# Shaping a nanobody against a MerR family regulator

The starting design is a 120-residue nanobody whose three binding loops (CDRs) sit against an acidic face of its target, a MerR family transcriptional regulator from Flavobacterium.

Target: MSMKRMLSIEEYCKLHGTESKFLLELEQNGLIEIVVENSAHYISVEKLQDLERYRIWHYELNVNIEGIDIIENLLEKQRFFQEEIGRLRNRLGVYESDGDL

Starting design: QVQLQESGGGLVQPGGSLRLSCTASESLSSAFLMGWYRQISGKERELVARIYRKRGRTDYSDSVKGRFTITRDNTKNTVYLQMNSLKRGDTAVYYCNARLTEDDERVEIWGQGTQVTVSS

The two are predicted to dock like this:
């Protein structure tokens, strides 16, 4: 059983000079998840890598939220296809092993 | 203020089905995310399923994938959770949740909850 770690959105925004409105827009598009406890807003530490990537794209590369959404959708499709290729190669390997036997 | 009312809970045998409904008192056009959470006795509230307004994207917890289906009917201001192949481990209070934006502020609204009991 693993314990879920959470990071305050307010602290994140202060540390990185990031607007809280940006994080809300990310949540509205399903790109991050915000958890509310005791009237404070948190994001899980496991999702920080995604948030960091979106922040860099937005503030450093001038990608708007719509662009981030499109990129992430394409990345999800790419991950799905990579998994499918792996699965098909495993099935092919089983067939070739059975043929050798 | 938007209020959420759950219905459809009850007692069901293992392997049975239930359909939960969550009706909003006002239009859900400002709700970017609707969902179902559950609280199993002695545990923290956990996500079951959610549906985004944008593109109708859905997310499910691993424990319910393939058995539960969330749908959204904006004309009735209602979100449904179709629960099939129910197991004793699905026994919990199920809560409807809405996340919306009001005057550029994030607002989160919870229903009162509905009991689902899976028992022989």
């Amino acid at each position: 059983m693993s314990m879920k770690r959470m990071l305050s959105i307010e602290e994140y925004c202060k540390l990185h000079g990031t607007e809280s409105k940006f994080l809300l827009e990310l949540e509205q598009n399903g790109l991050i998840e915000i958890v509310v406890e005791n009237s404070a807003h948190y994001i899980s530490v496991e999702k920080l890598q995604d948030l960091e990537r979106y922040r860099i794209w937005h503030y450093e590369l001038n990608v708007n939220i719509e662009g981030i959404d499109i990129i992430e959708n394409l990345l999800e499709k790419q991950r799905f296809f990579q998994e499918e290729i792996g699965r098909l190669r495993n099935r092919l390997g089983v067939y070739e092993s059975d043929g050798d036997l | 203020q938007v209020q959420l009312q759950e219905s459809g809970g009850g007692l069901v045998q293992p392997g049975g089905s239930l359909r939960l409904s969550c009706t909003a008192s006002e239009s859900l056009s400002s709700a970017f995310l609707m969902g179902w959470y559950r609280q199993i006795s002695g545990k923290e509230r956990e996500l079951v399923a959610r549906i985004y307004r944008k593109r109708g994207r859905t997310d499910y917890s691993d424990s319910v994938k393939g058995r539960f289906t969330i749908t959204r009917d904006n004309t009735k201001n209602t979100v449904y959770l179709q629960m099939n192949s129910l197991k004793r481990g699905d026994t919990a209070v199920y809560y409807c949740n809405a996340r919306l934006t009001e005057d550029d502020e994030r607002v989160e609204i919870w229903g009162q909850g509905t009991q689902v009991t899976v028992s022989s």

Numbering runs sequentially along each chain, without an antibody scheme. Every structure and binding outcome here is a computed prediction, not a laboratory measurement.

In CDR1, F32 rests against target E27 and Q28. CDR2 reaches target N29, G30, E33 and D69, while CDR3 meets target L24, E27, Q28 and E33. Each trial makes replacements in the baseline, the best design so far.

## Trial 1: F32M/M34V

Problem: Binder F32 lies against target E27 and Q28, while binder M34 has no steady contact. Would F32M/M34V make the binder better?

Solution: Probably not; it looks far worse, and no reliable pose emerges. Methionine may fill the ring's space poorly, or valine may unsettle the nanobody's core.

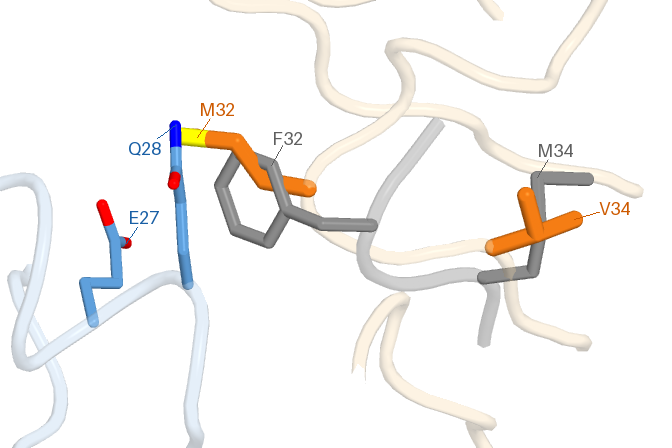
F32M/M34V near target E27 and Q28, with old side chains gray, new ones orange and target residues blue. Only one of the repeated predictions is pictured each time, with dashes for its possible hydrogen bonds; the discussion ignores those that don't recur across predictions.

## Trial 2: F32L/D104E

Problem: Binder F32 leans on target E27 and Q28, and binder D104 grazes target L24. Does binding get worse or better with F32L/D104E?

Solution: Much worse, most likely, with no dependable pose. Leucine may cover the ring's footprint poorly, though D104E could also be responsible.

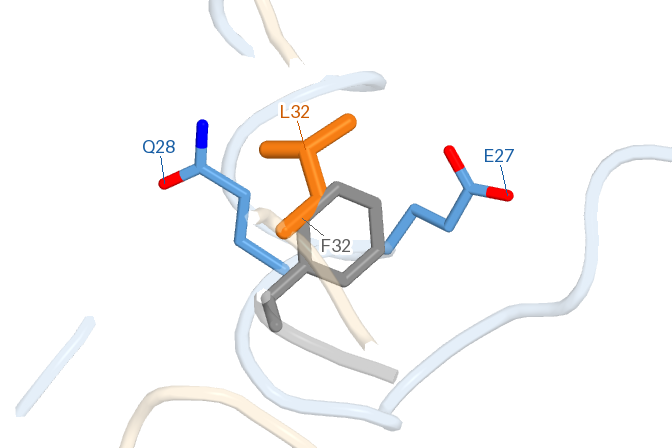
F32L beside target E27 and Q28.

## Trial 3: F32Y/T101N

Problem: Binder F32 touches target E27 and Q28, and binder T101 hydrogen-bonds to Q28. Would F32Y/T101N disrupt binding?

Solution: No, predicted binding looks undisturbed, and the baseline stays. Y32 hydrogen-bonds to E27 and still touches Q28, while N101 meets Q28 without a hydrogen bond. Binder D104 gains a salt bridge to target K21. Gains and losses may cancel.

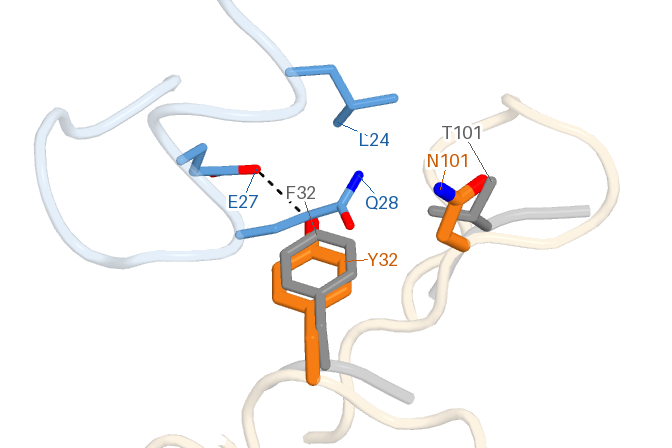
F32Y/T101N with target L24, E27 and Q28.

## Trial 4: T101V/R106M

Problem: Binder T101 hydrogen-bonds to target Q28; binder R106 touches target L24 and forms a salt bridge with E27. True or false: T101V/R106M weakens binding.

Solution: False, the binder is predicted to become stronger, and this becomes the baseline. V101 nestles against L24 and Q28, and M106 against target L24, I34, V36 and H41. Covering this largely hydrophobic patch seems to outweigh the lost polar bonds, though neither replacement can be credited alone.

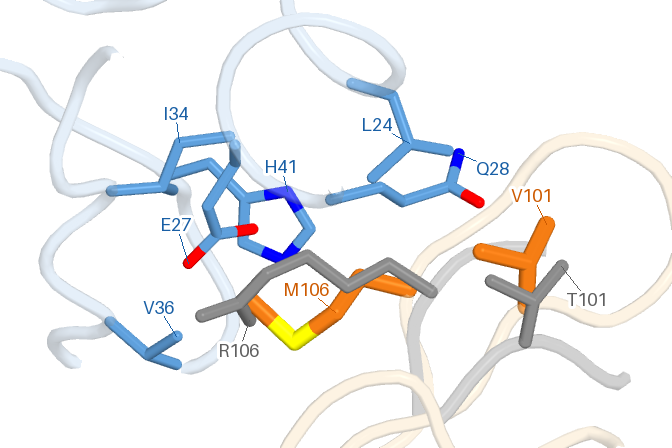
T101V/R106M among target L24, Q28, I34, V36 and H41.

## Trial 5: F32R/R53E

Problem: Binder F32 began against target E27 and Q28, while binder R53 has no steady contact. Would F32R/R53E make the binder better?

Solution: Probably, yes, and both replacements carry forward. R32 forms a salt bridge with target E25 and hydrogen-bonds to Q28; E53 makes no steady contact. Binder L33 and R50 now engage E27, although binder E44 comes near the like-charged target E37. Arginine's reach and positive charge plausibly suit this acidic helix, but R53E may contribute indirectly.

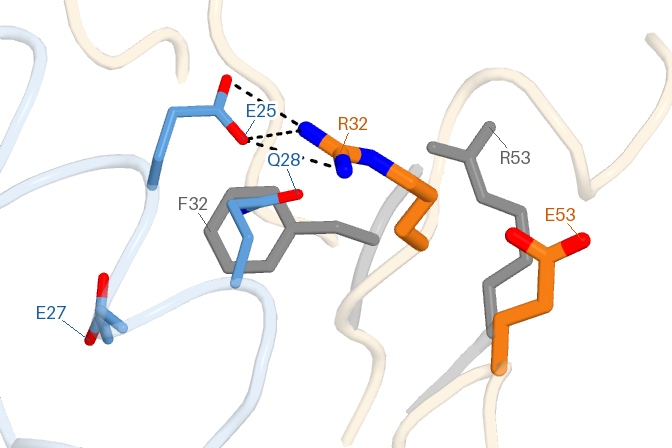
F32R/R53E with target E25, E27 and Q28.

## Trial 6: A31I/K54S

Problem: Binder A31 has no steady contact, and binder K54 by now only brushes target N29 and E66. Does binding get worse or better with A31I/K54S?

Solution: Better, most likely, and the baseline takes both replacements. S54 sits against N29 and hydrogen-bonds to target D69, so a short polar side chain may fit better than a long lysine. I31 has no steady contact to explain any share it has in the gain.

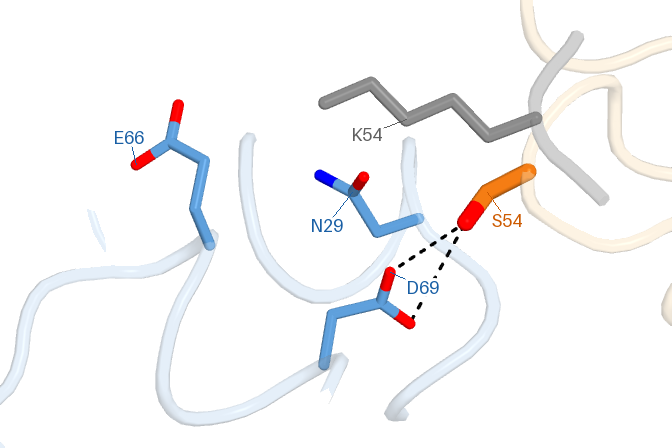
K54S with target N29, E66 and D69.

## Trial 7: R32S/R55G

Problem: Binder R32 bonds to target E25 and Q28; binder R55 lies along target D69 and N73, with a salt bridge to D69. Would R32S/R55G disrupt binding?

Solution: Yes, predicted binding is badly disrupted. S32 still hydrogen-bonds to Q28, but G55 has no steady contact, the pose shifts, and binder S54 loses D69. Removing salt bridges from both loops probably loosens the fit.

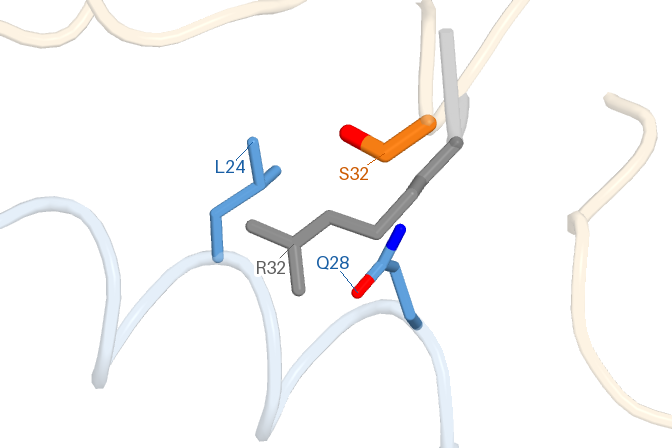
R32S with target L24 and Q28, the old binder superposed on the new pose.

## Trial 8: R99Y/L100E

Problem: Binder R99 forms a salt bridge with target E27 and hydrogen-bonds to Q28 and the backbone of I34. Binder L100 grazes Q28. True or false: R99Y/L100E weakens binding.

Solution: True, it is predicted to become far weaker, with no reliable pose. Tyrosine cannot supply the salt bridge, and glutamate may be repelled by the acidic surface.

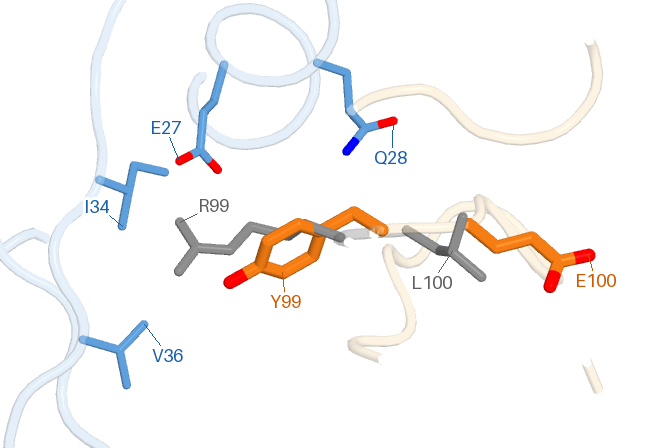
R99Y/L100E superposed near target E27, Q28, I34 and V36.

## Trial 9: R32Q/R55E

Problem: Binder R32 pairs with target E25, and binder R55 with target D69. Would R32Q/R55E make the binder better?

Solution: Probably not; it looks far worse. The pose moves, with Q32 against target L24 and Q28 and E55 out of steady contact. Both salt bridges vanish, and a negative charge probably suits the neighborhood of D69 poorly.

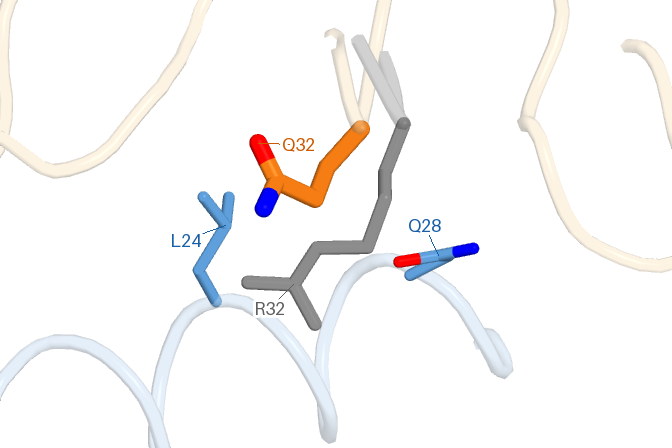
R32Q with target L24 and Q28, the old binder superposed on the new pose.

## Trial 10: R32T/D104Y

Problem: Binder R32 holds target E25 and Q28, and binder D104 rests against target K21. Does binding get worse or better with R32T/D104Y?

Solution: Much worse, most likely; the prediction finds no convincing pose. Threonine lacks arginine's reach and charge, and tyrosine removes a negative charge beside K21. Either could matter.

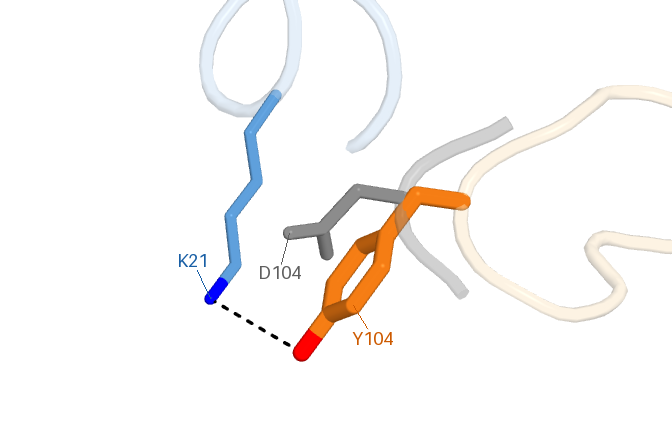
D104Y beside target K21.

## Trial 11: R32Y/R99K

Problem: Binder R32 bonds to target E25 and Q28, and binder R99 to target E27, Q28 and I34. Would R32Y/R99K disrupt binding?

Solution: Yes, a large loss is predicted. Y32 hydrogen-bonds to E27 and leaves E25 unpaired. K99 keeps E27 and I34 but loses Q28, and binder R50 switches from E27 to target E33. The lost E25 bridge or the rearrangement around E27 may be the cost.

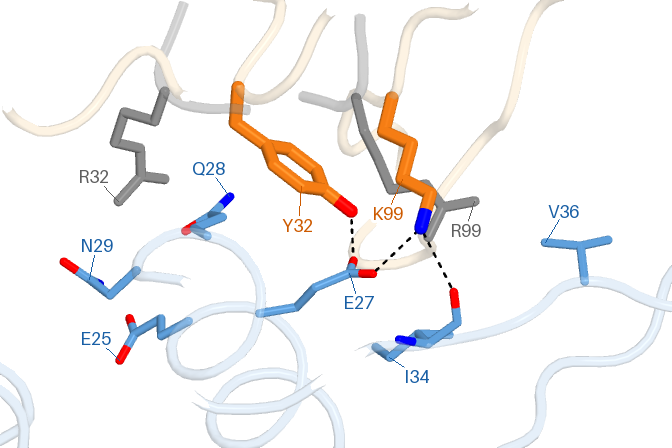
R32Y/R99K among target E25, E27, Q28 and I34.

## Trial 12: R32N/L100S

Problem: Binder R32 engages target E25 and Q28, while binder L100 only skims Q28. True or false: R32N/L100S weakens binding.

Solution: True, the modelled binder becomes far weaker. In a shifted pose, N32 touches target L24 and keeps a backbone hydrogen bond with Q28, while S100 grazes L24. Losing the E25 bridge is a plausible cause, though L100 may also support its loop.

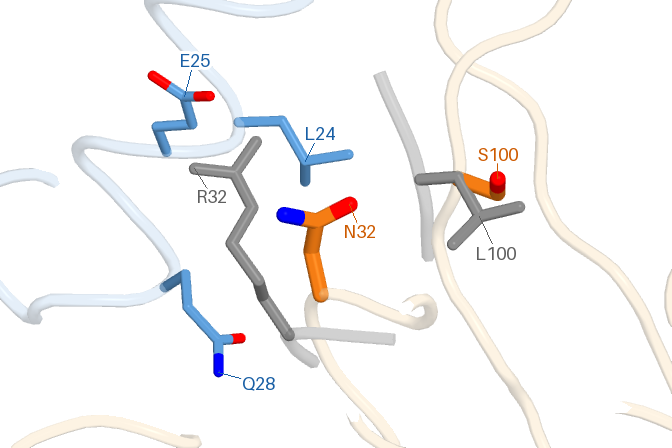
R32N/L100S with target L24, E25 and Q28, the old binder superposed on the new pose.

## Trial 13: R50K/D104F

Problem: Binder R50 forms a salt bridge with target E27 and hydrogen-bonds to the backbone of I34. Binder D104 touches target K21. Would R50K/D104F make the binder better?

Solution: Probably not; it looks much worse. K50 pairs with target E33 instead, and F104 still touches K21. Lysine may be unable to span E27 and I34 as arginine's forked tip does, and losing the charge at 104 could also hurt.

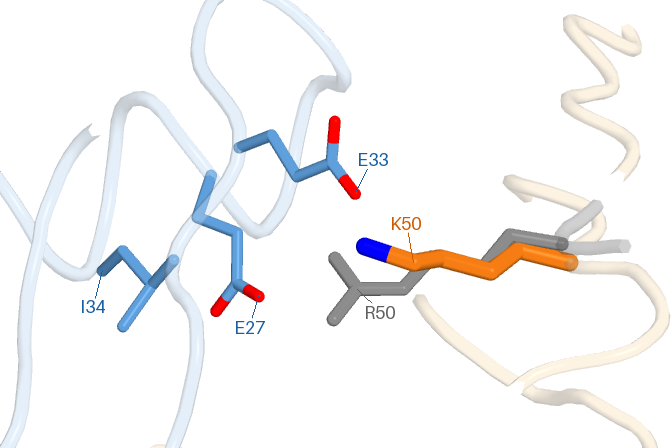
R50K with target E27, E33 and I34.

## Trial 14: R55P/R99N

Problem: Binder R55 meets target D69 and N73, and binder R99 links target E27, Q28 and I34. Does binding get worse or better with R55P/R99N?

Solution: Far worse, most likely, and no trustworthy pose appears. Neither new residue can form a salt bridge, and proline may also distort CDR2.

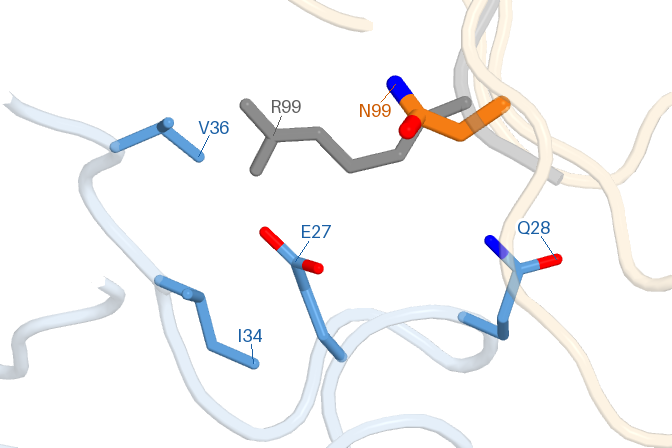
R99N superposed near target E27, Q28, I34 and V36.

## Trial 15: R57G/L100I

Problem: Binder R57 forms salt bridges with target D69 and E76, touches G30 and hydrogen-bonds to the backbone of N29. Binder L100 brushes target Q28. Would R57G/L100I disrupt binding?

Solution: Yes, severely, according to the prediction. G57 has no steady contact, I100 grazes target L24, and as the pose shifts, binder R32 loses target E25. Removing arginine's whole network seems a likelier cause than the conservative L100I.

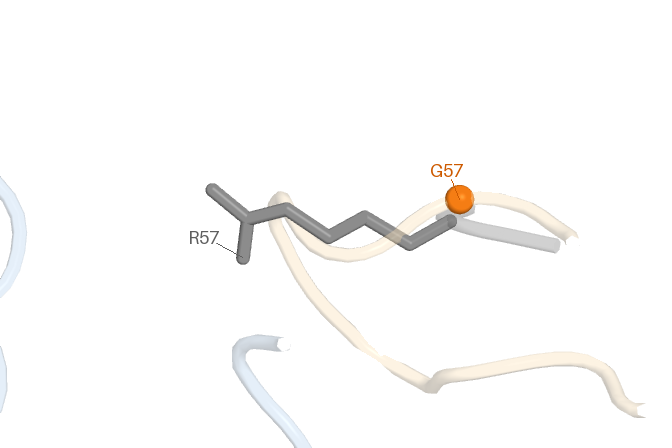
R57G, with the old binder superposed on the new pose.

## Trial 16: R32Y/E105P

Problem: Binder R32 bonds to target E25 and Q28, and binder E105 lightly touches target L24. True or false: R32Y/E105P weakens binding.

Solution: True, it is expected to become much weaker. Y32 lies against L24, E27 and Q28, hydrogen-bonding to E27, and P105 meets target H41. Binder R50 again trades E27 for target E33. Tyrosine may displace it while giving up the E25 bridge, though proline could also strain CDR3.

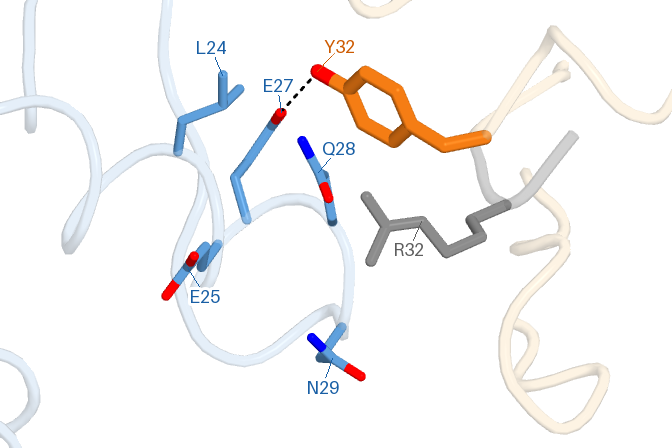
R32Y with target L24, E25, E27 and Q28.

## Trial 17: R50F/R99L

Problem: Binder R50 and R99 both bond to target E27 and the backbone of I34. Would R50F/R99L make the binder better?

Solution: Probably not; it looks far worse, with no dependable pose. Nonpolar side chains would leave that carboxylate and backbone without their partners, a likely penalty.

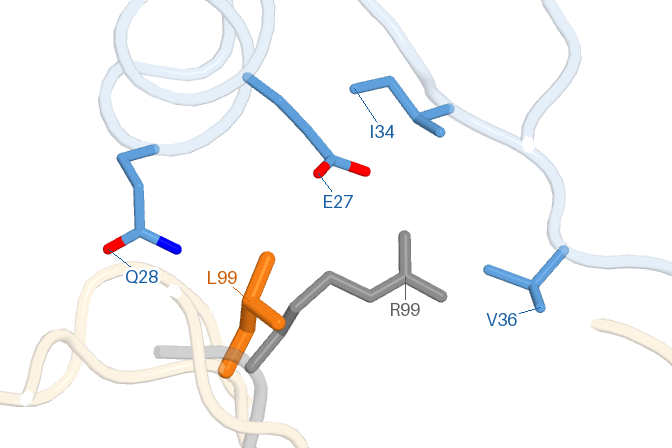
R99L superposed near target E27, Q28, I34 and V36.

## Trial 18: R32Y/R55G

Problem: Binder R32 reaches target E25 and Q28, and binder R55 reaches target D69 and N73. Does binding get worse or better with R32Y/R55G?

Solution: Much worse, most likely. Y32 hydrogen-bonds to target E27, G55 loses contact, and binder R50 again moves to target E33. The missing salt bridges probably matter. Tyrosine seemed an adequate stand-in for phenylalanine in trial 3, but arginine appears to set a higher bar.

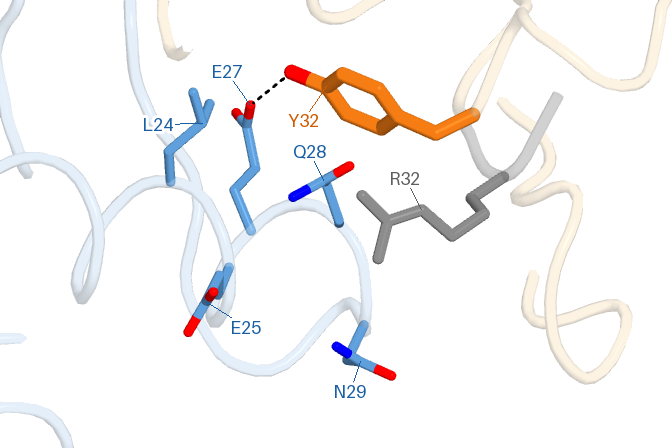
R32Y beside target E25, E27 and Q28.

## What the target wants

The best design comes from trial 6 and carries A31I/F32R/R53E/K54S/T101V/R106M. It is predicted to bind far better than the start, with moderate confidence in its interface.

Final design: QVQLQESGGGLVQPGGSLRLSCTASESLSSIRLMGWYRQISGKERELVARIYESRGRTDYSDSVKGRFTITRDNTKNTVYLQMNSLKRGDTAVYYCNARLVEDDEMVEIWGQGTQVTVSS

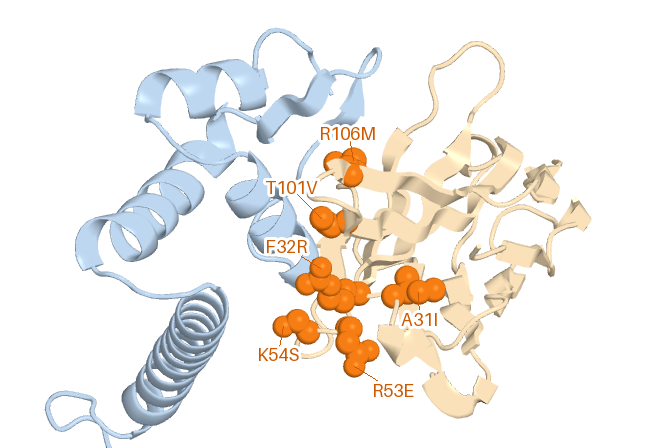
The final complex, with the target pale blue, the binder pale orange and the changed side chains as orange spheres.

Replacements come in pairs throughout, so each position's role is an inference. The predictions favor arginines facing the target's acidic residues: binder R32 at E25, R50 and R99 at E27 and the I34 backbone, R55 at D69, and R57 at D69 and E76. They also favor nonpolar side chains at binder V101 and M106, over the patch around target L24, I34 and V36, and a small hydrogen-bonding serine at binder position 54, beside target N29 and D69.

They disfavor making those arginines short, neutral or acidic, and even the variants that keep the charge with lysine at 50 or 99 fare poorly. Aromatic residues at binder position 104, beside target K21, appear only in much weaker predicted binders, so aspartate is the safer choice there.